# Mutating a minibinder against a YdhG-like protein

The starting binder covered a patch of strands and loops on its target, a YdhG-like domain-containing protein from the Bacteroidota/Chlorobiota group, and reached toward its N-terminal helices. This surface mixed exposed aromatic side chains with asparagines, lysines and arginines. The binder had 70 residues and two helices.

Target sequence: MMSYFKCEIFSQKLYPKLISGSIKSMKKTTTKLSDKELVTAHIQNLESGLQKVIEAIRQSILSTDKEIGERIKWNNPSFYYTGEMKEFDPKEFKRELIIMNLFKNRIMLVFPSGAKVNDKSGLLEGEYKDGRRITVFKDIEDFKAKEKQLKKIIKDWLKLIEK

Starting binder: QKEDIEDAFFMFQQAVFDVMEVIDEAFDELMDRSGEEGEEELEALKNEVQKEIMEEMYEEFEEFLEELEQ

Backbone model:
């Protein structure tokens, strides 16, 4: 119970400070790397034991379809649909397929529109009202055991896209 | 105990993303007010702010974890 209370205070203490003052003091950068280079650099800065498993997941996601692109979003590797898409309400469907949520050795994949996928494998977890779903991999062996299910979910997600 | 610690990690990772989404919304509003001029610069600033805030959140959570072990 103490962990929930401290986590909520943590969020509440940091959030108001962000809103109140830091934006205009931030120094912009003029260096421009490609999205592929940015994701590669991000992975290279991870702990060495994590780099191999994240690279394997990255390549698995990208290889599922030619219209899956990559970028950095929320300071994590992210994967999104690059093709033509019917004009849409972003609250109803997200172009982002997966955003990695990496902290220490925890490998969480967040699916912003995961609730729209009819996942029969049970890989997608959570019942968030905003439609997000998640999956967690413990290590490379856990990922390999679930890789076929992950690719199936990605292909099913791509079928939902209206053009 | 162990389940409480796992719940804390889960909640923290979600809290980080909730904050990132709020930052997105704040910057979307700024970009709407400024028009198209400076959008690339605002995008870069957003990325830097999001990175800095995440690092601060990670540091605070690690301090929280240390308190639990005492």
């Amino acid at each position: 119970m103490m962990s929930y209370f401290k986590c909520e205070i943590f969020s509440q203490k940091l959030y108001p400070k962000l809103i109140s003052g830091s934006i205009k003091s931030m120094k912009k950068t003029t260096t421009k790397l490609s999205d592929k280079e940015l994701v590669t650099a991000h992975i290279q800065n991870l702990e060495s034991g994590l780099q191999k498993v994240i690279e394997a997941i990255r390549q698995s996601i990208l290889s599922t379809d030619k219209e899956i692109g990559e970028r950095i979003k929320w300071n994590n590797p992210s994967f999104y649909y690059t093709g033509e898409m019917k004009e849409f309400d972003p609250k109803e469907f997200k172009r982002e397929l997966i955003i990695m949520n990496l902290f220490k050795n925890r490998i969480m994949l967040v699916f912003p529109s995961g609730a729209k996928v009819n996942d029969k494998s049970g890989l997608l977890e959570g019942e968030y009202k905003d439609g997000r779903r998640i999956t967690v991999f413990k290590d490379i062996e856990d990922f390999k055991a679930k890789e076929k299910q992950l690719k199936k979910i990605i292909k099913d997600w791509l079928k939902l896209i209206e053009k | 105990q162990k389940e409480d610690i796992e719940d804390a990690f889960f909640m923290f990772q979600q809290a980080v993303f909730d904050v990132m989404e709020v930052i997105d919304e704040a910057f979307d509003e700024l970009m709407d007010r400024s028009g198209e001029e400076g959008e690339e610069e605002l995008e870069a600033l957003k990325n830097e702010v999001q990175k800095e805030i995440m690092e601060e959140m990670y540091e605070e959570f690690e301090e929280f974890l240390e308190e639990l072990e005492q």

All structures were modelled, and each effect reflects a calculated assessment of the interface rather than a measurement. Every design mutated the current lead, the best binder up to that point, and was compared with it.

## Design 1: Q13->D and Q14->N

In the first helix, binder Q13 hydrogen-bonded to target N101 and R106, while Q14 touched target Y128 and hydrogen-bonded to R132. Shortening both gave a predicted gain, and this became the current lead. In a shifted pose, D13 kept a hydrogen bond to N101 and formed a salt bridge with R106, and N14 retained its partners. Pairing an acid with the arginine plausibly helped, though neither mutation was tested alone.

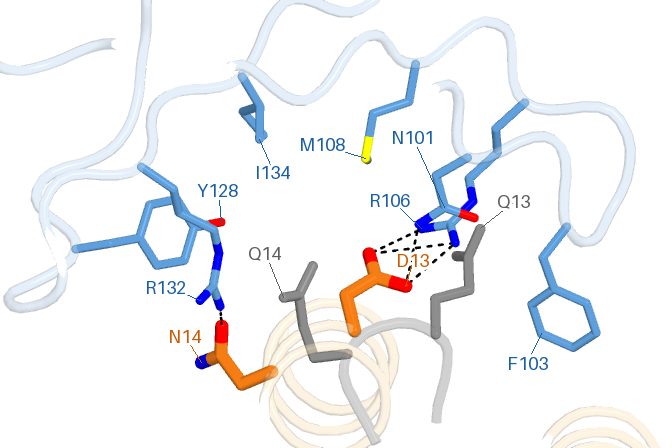
Q13->D and Q14->N near target N101, R106, Y128 and R132, with old side chains gray, new ones orange and target residues blue. These views use one predicted model apiece and draw its polar contacts as dashes; the description keeps to bonds found in a majority of the models.

## Design 2: L45->R and E62->S

Two second-helix residues changed: L45, which lay against target M26, and E62, which touched target F103. Predicted binding was essentially unchanged, so the lead stayed. R45 leaned on target I23 and S62 hydrogen-bonded to target K104, suggesting that both sites could accommodate different chemistry.

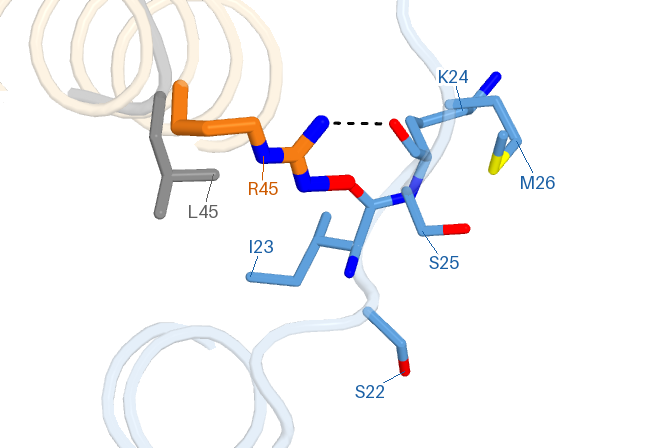
L45->R beside target S22, I23 and M26.

## Design 3: E21->W and I23->F

Binder E21 touched target W74 and formed a salt bridge with K94, near the like-charged D130. Binder I23 had no lasting target contact. The calculation strongly disfavored the pair. W21 met target W74 and F93, but the salt bridge vanished and the pose moved, separating binder F12 from target F103. The added bulk may have unseated the helix.

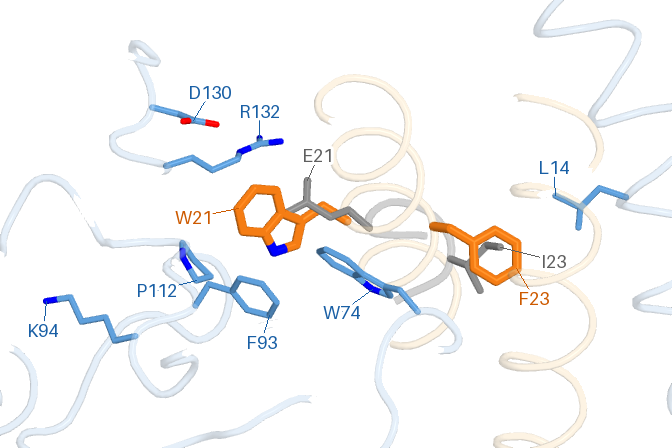
E21->W and I23->F with target W74, F93 and K94.

## Design 4: D13->E and Y58->R

Binder D13 engaged target N101 and R106, and Y58 rested on target F103. The result was a large predicted loss. E13 still touched N101 but lost the hydrogen bond and salt bridge, while R58 hydrogen-bonded to N101 and stayed against F103. Glutamate may have been too long for this site, or arginine a poor substitute for the ring.

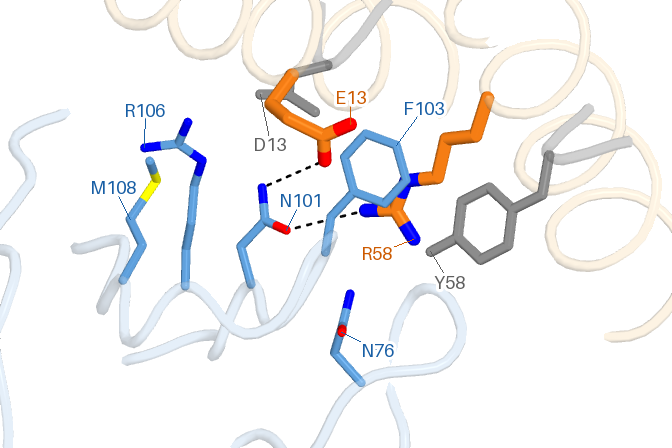
D13->E and Y58->R around target N101, F103 and R106.

## Design 5: M20->L and I53->D

Binder M20 lay against target W74, and I53 against target L14. This design was predicted to bind far more weakly. The model could not place it reliably, so no new contacts could be read. A charge facing leucine was probably costly, and the branched side chain beside W74 may also have fitted poorly.

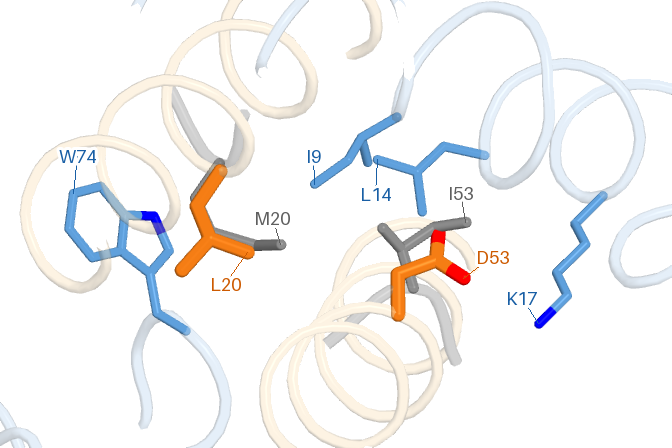
M20->L and I53->D with target L14, K17 and W74.

## Design 6: M20->F and A44->R

Here M20, on target W74, changed along with A44, which only grazed target M26. Together they were predicted to weaken binding greatly. F20 still met W74 and R44 brushed target K27, K28 and T29, but the binder moved and its F9 left target F103, K104 and R106. Crowding at W74 or repulsion from the lysines could have been responsible.

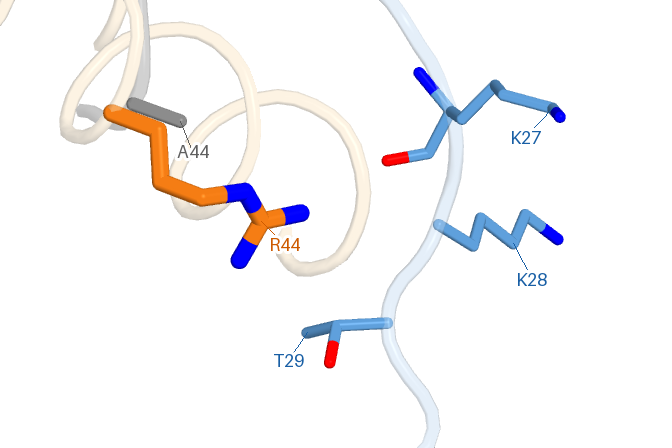
A44->R near target K27, K28 and T29, with the old binder laid onto the new pose.

## Design 7: F12->M and E62->D

Binder F12 touched target F5 and F103, and E62 also touched F103. The calculation was indifferent to the pair, and the lead was kept. M12 made no steady contact, while D62 formed a salt bridge with target K104. Either the ring was dispensable or the new charge pair offset its loss.

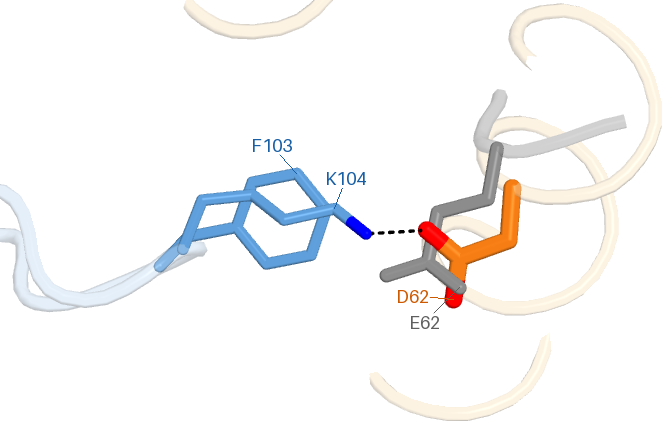
E62->D beside target F103 and K104.

## Design 8: I23->T and F61->L

Binder I23 made no regular contact with the target, whereas F61 sat against target F103. Predicted binding fell sharply. T23 remained out of contact, L61 scarcely reached F103, and binder F12 lost that ring too. A loosened aromatic cluster was a likely cause, although threonine may also have destabilized the binder's helix.

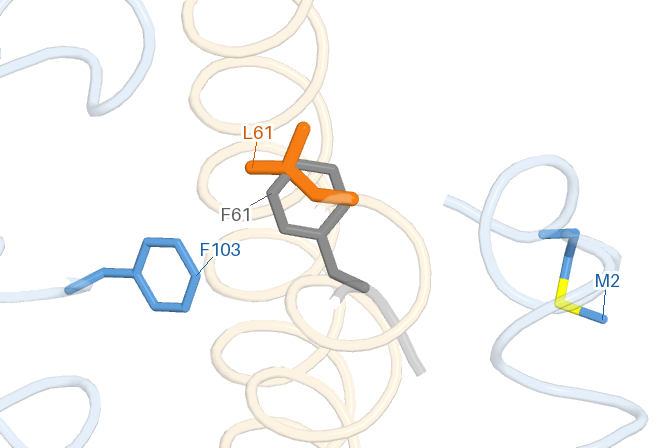
F61->L with target M2 and F103.

## Design 9: A8->L and M20->I

In the first helix, A8 skimmed target M2 and M20 rested on target W74. These mutations were heavily disfavored by the calculation. No dependable binding arrangement emerged, leaving the cause uncertain. Yet another bulky replacement at position 20 had accompanied a loss, hinting at limited room beside W74.

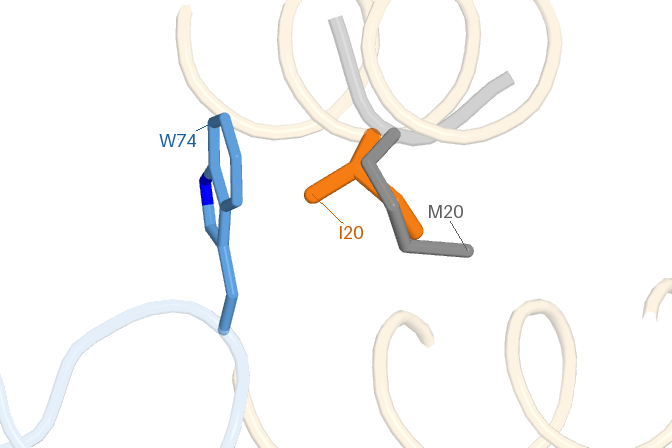
M20->I next to target W74.

## Design 10: F17->Y and V22->M

Binder F17 nestled among target W74, V110 and R132, while V22 fell almost short of target F10. The design was predicted to bind more tightly and became the current lead. Y17 kept the same neighbors, M22 settled against target F10, and binder F27 gained contact with target L18. Methionine's reach probably improved the hydrophobic fit, and tyrosine's hydroxyl may have suited the polar surroundings of R132.

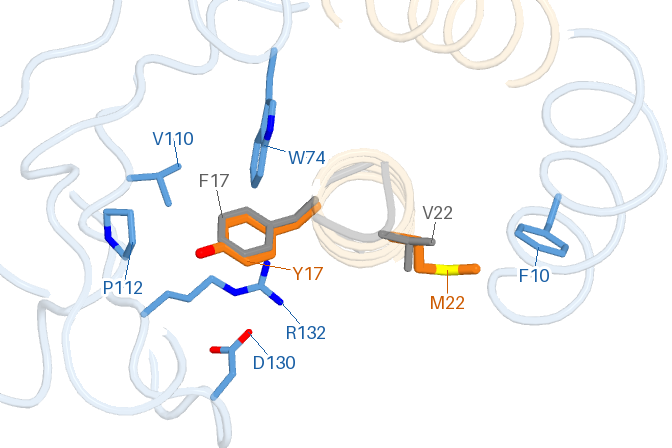
F17->Y and V22->M with target F10, W74, V110 and R132.

## Design 11: D18->H and E21->K

Binder D18 and E21 formed salt bridges with target K6 and K94 respectively, and both lay near the acidic target D130. Replacing them brought no clear predicted change, and they were left as they were. H18 touched K6 and hydrogen-bonded to D130, while K21 stayed against target W74. Relief of repulsion may have balanced the lost salt bridges.

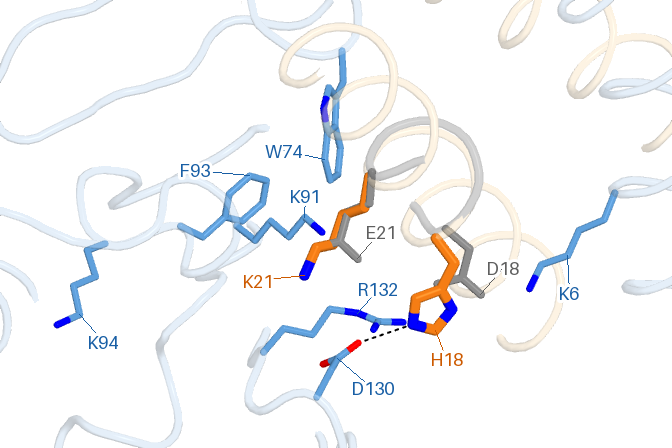
D18->H and E21->K near target K6, W74, K94 and D130.

## Design 12: F10->W and L45->V

Binder F10 touched target Y128, and L45 spanned target I23 and M26. The calculation rated this design level with the lead, which stayed. W10 kept Y128, and V45 kept I23 but not M26. As with arginine earlier, position 45 appeared undemanding.

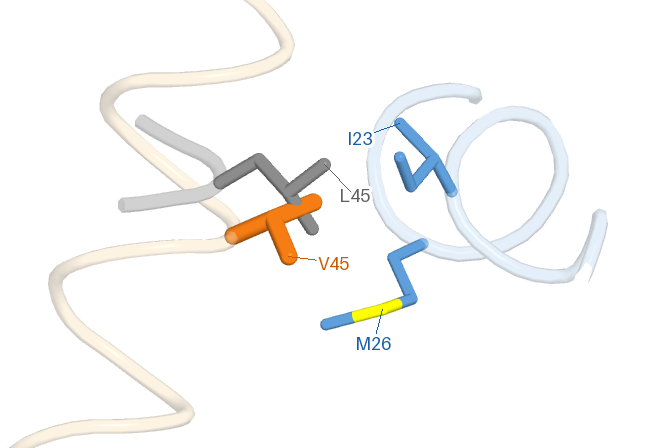
L45->V beside target I23 and M26.

## Design 13: M11->L and E41->Q

Binder M11 made only glancing contact with target M2, and E41 had no consistent target partner. Predicted binding held steady, so neither mutation was carried forward. Neither new residue engaged the target, as might be expected of conservative changes at the margins.

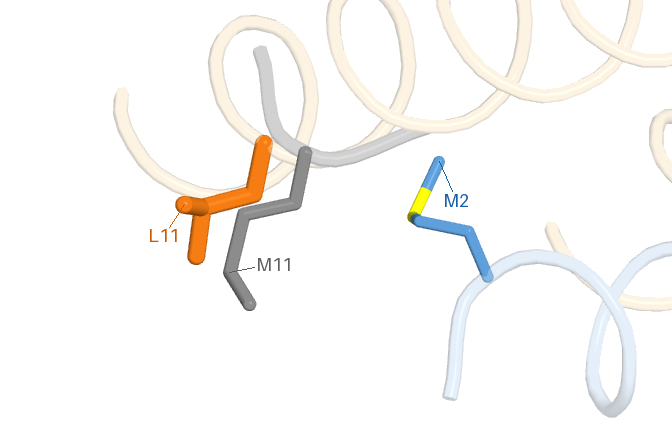
M11->L near target M2.

## Design 14: A15->S and M54->W

Binder A15 lay against target M2, and M54 against target W74. The pair was predicted to diminish binding. S15 touched target K6, and W54 met target N75 and L102 instead of W74. Binder D13 also lost its hydrogen bond to target N101, so the large ring may have disturbed the neighboring polar site.

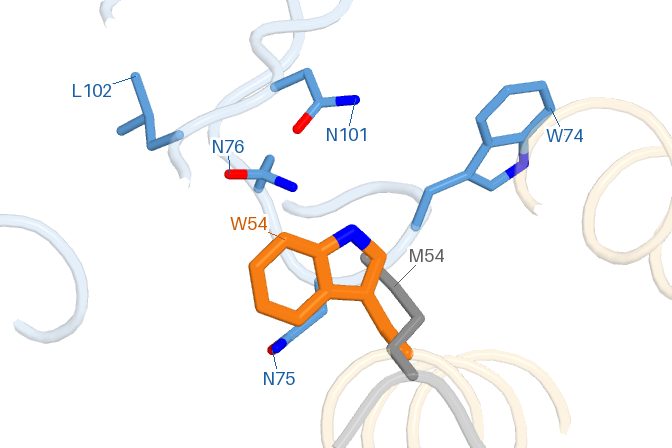
M54->W among target W74, N75, N101 and L102.

## Design 15: D24->L and F61->L

Binder D24 formed a salt bridge with target K73 and a hydrogen bond with W74, while F61 touched target M1, F5 and F103. A steep predicted loss followed, and the binder's position became uncertain. Leucine could supply neither of the aspartate's polar bonds. However, F61->L had already appeared in one large loss, so either mutation could have been at fault.

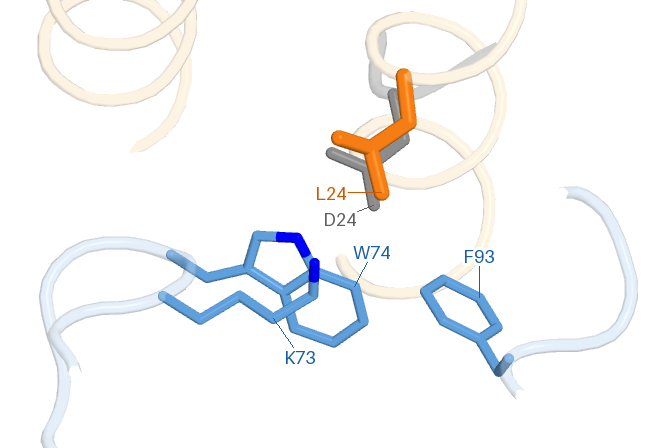
D24->L beside target K73, W74 and F93.

## Design 16: V16->F and M20->G

Binder V16 had no stable target contact, and M20, one helical turn away, lay on target W74. This combination was predicted to strengthen binding and became the current lead. The pose shifted: F16 met target W74 and N101, the G20 backbone hydrogen-bonded to W74, and binder Q50 bonded to that tryptophan's backbone. Removing the side chain at 20 probably let W74 approach the helix while F16 supplied a new surface beside it. The two effects were not separated.

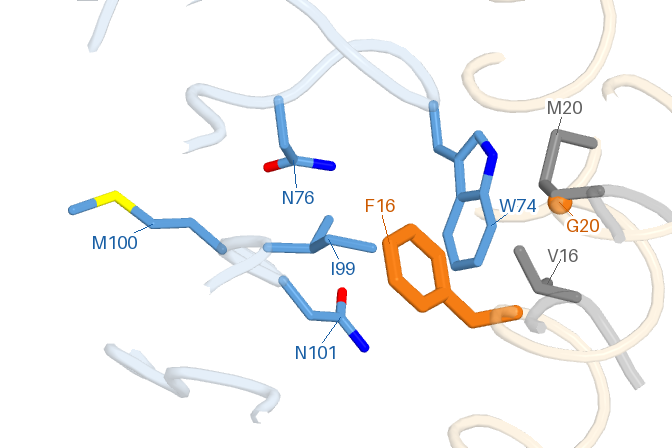
V16->F and M20->G around target W74, I99 and N101.

## Design 17: G20->R and E41->V

Binder G20 held the backbone hydrogen bond to target W74, and E41 now touched target M26. The calculation came out strongly against this design. V41 kept M26, and R20 pressed against target W74 and I99, but the hydrogen bond disappeared and binder F16 lost target N101 as the pose moved. Arginine likely filled the space that W74 needed.

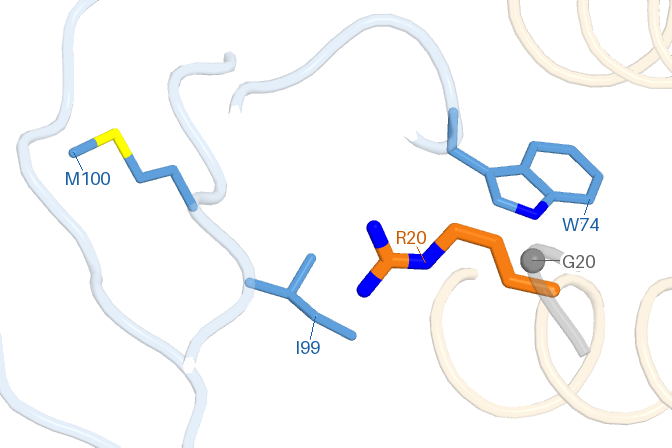
G20->R with target W74, I99 and M100.

## Design 18: Q50->H and F64->N

In the second helix, Q50 hydrogen-bonded to the backbone of target W74, and F64 touched target M1. Much weaker binding was predicted. H50 touched W74 without the hydrogen bond, N64 lost its hold on the target, and the shifted pose drew binder M54 away from target W74 and N75. Histidine may have lacked glutamine's flexible reach, though losing the ring at 64 could also have mattered.

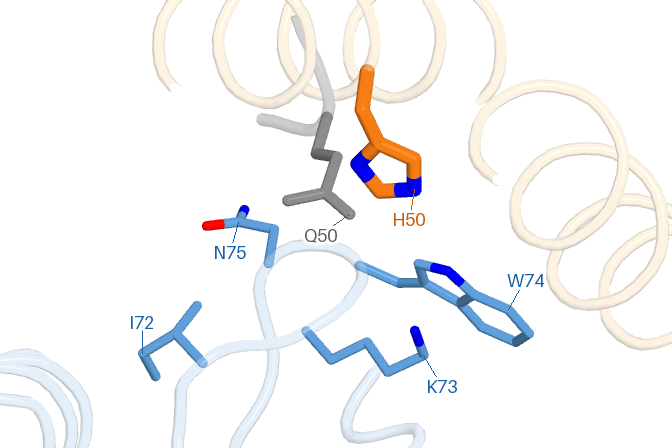
Q50->H near target K73, W74 and N75.

## Design 19: F16->K and E62->V

Binder F16 lay against target W74 and N101, while E62 touched target F103 and formed a salt bridge with K104. The mutations produced a large predicted loss. K16 only brushed its neighbors, V62 kept F103 without the salt bridge, and binder Y58 lost its hydrogen bonds to target N76 and N101. Since position 62 had tolerated serine and aspartate in an earlier lead, trading the ring at 16 for a charge was the likelier cause.

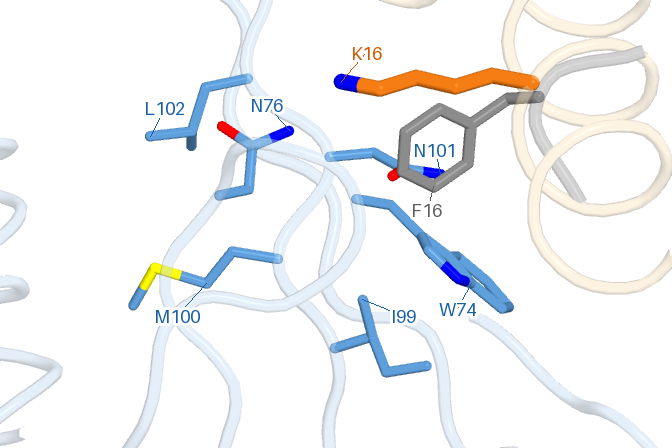
F16->K among target W74, N76, N101 and L102.

## The best design

Design 16 was the best overall, carrying Q13->D, Q14->N, V16->F, F17->Y, M20->G and V22->M. It was predicted to bind far more tightly than the starting binder, with a confidently modelled interface.

Final binder: QKEDIEDAFFMFDNAFYDVGEMIDEAFDELMDRSGEEGEEELEALKNEVQKEIMEEMYEEFEEFLEELEQ

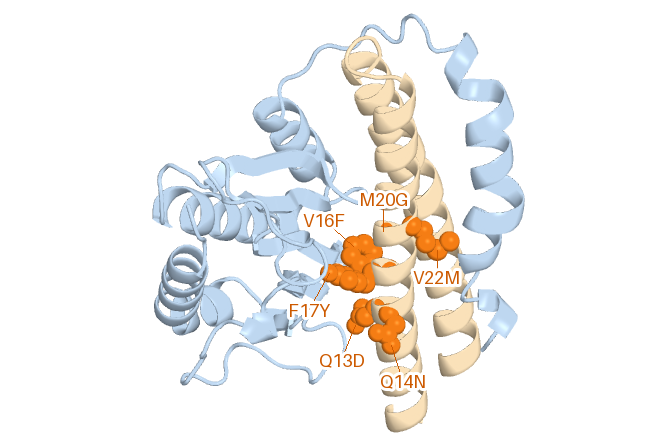
The whole final complex, with the target pale blue, the binder pale orange and side chains that differ from the start shown as orange spheres.

## What the predictions favored

The predictions favored a close enclosure of target W74: aromatic rings at binder positions 16 and 17, glycine at 20, an acid at 24 that also paired with target K73, glutamine at 50 and methionine at 54. Nearby, they favored aspartate at binder 13 against target N101 and R106, with asparagine at 14 facing R132.

Target F103 was best served by an aromatic cluster that included binder F9, Y58 and F61. Along the target's N-terminal helices, hydrophobic side chains were preferred, notably binder M22 and I53 against target F10 and L14. Binder positions 10, 11, 18 and 45 appeared more forgiving.

The calculations argued against bulky side chains at binder positions 20, 21 and 54, charges at 16, 53 or 58, a longer acid at 13, a smaller residue at 61, and removal of the polar bonds at 24 and 50. Because mutations came in pairs, each of these preferences remained an inference.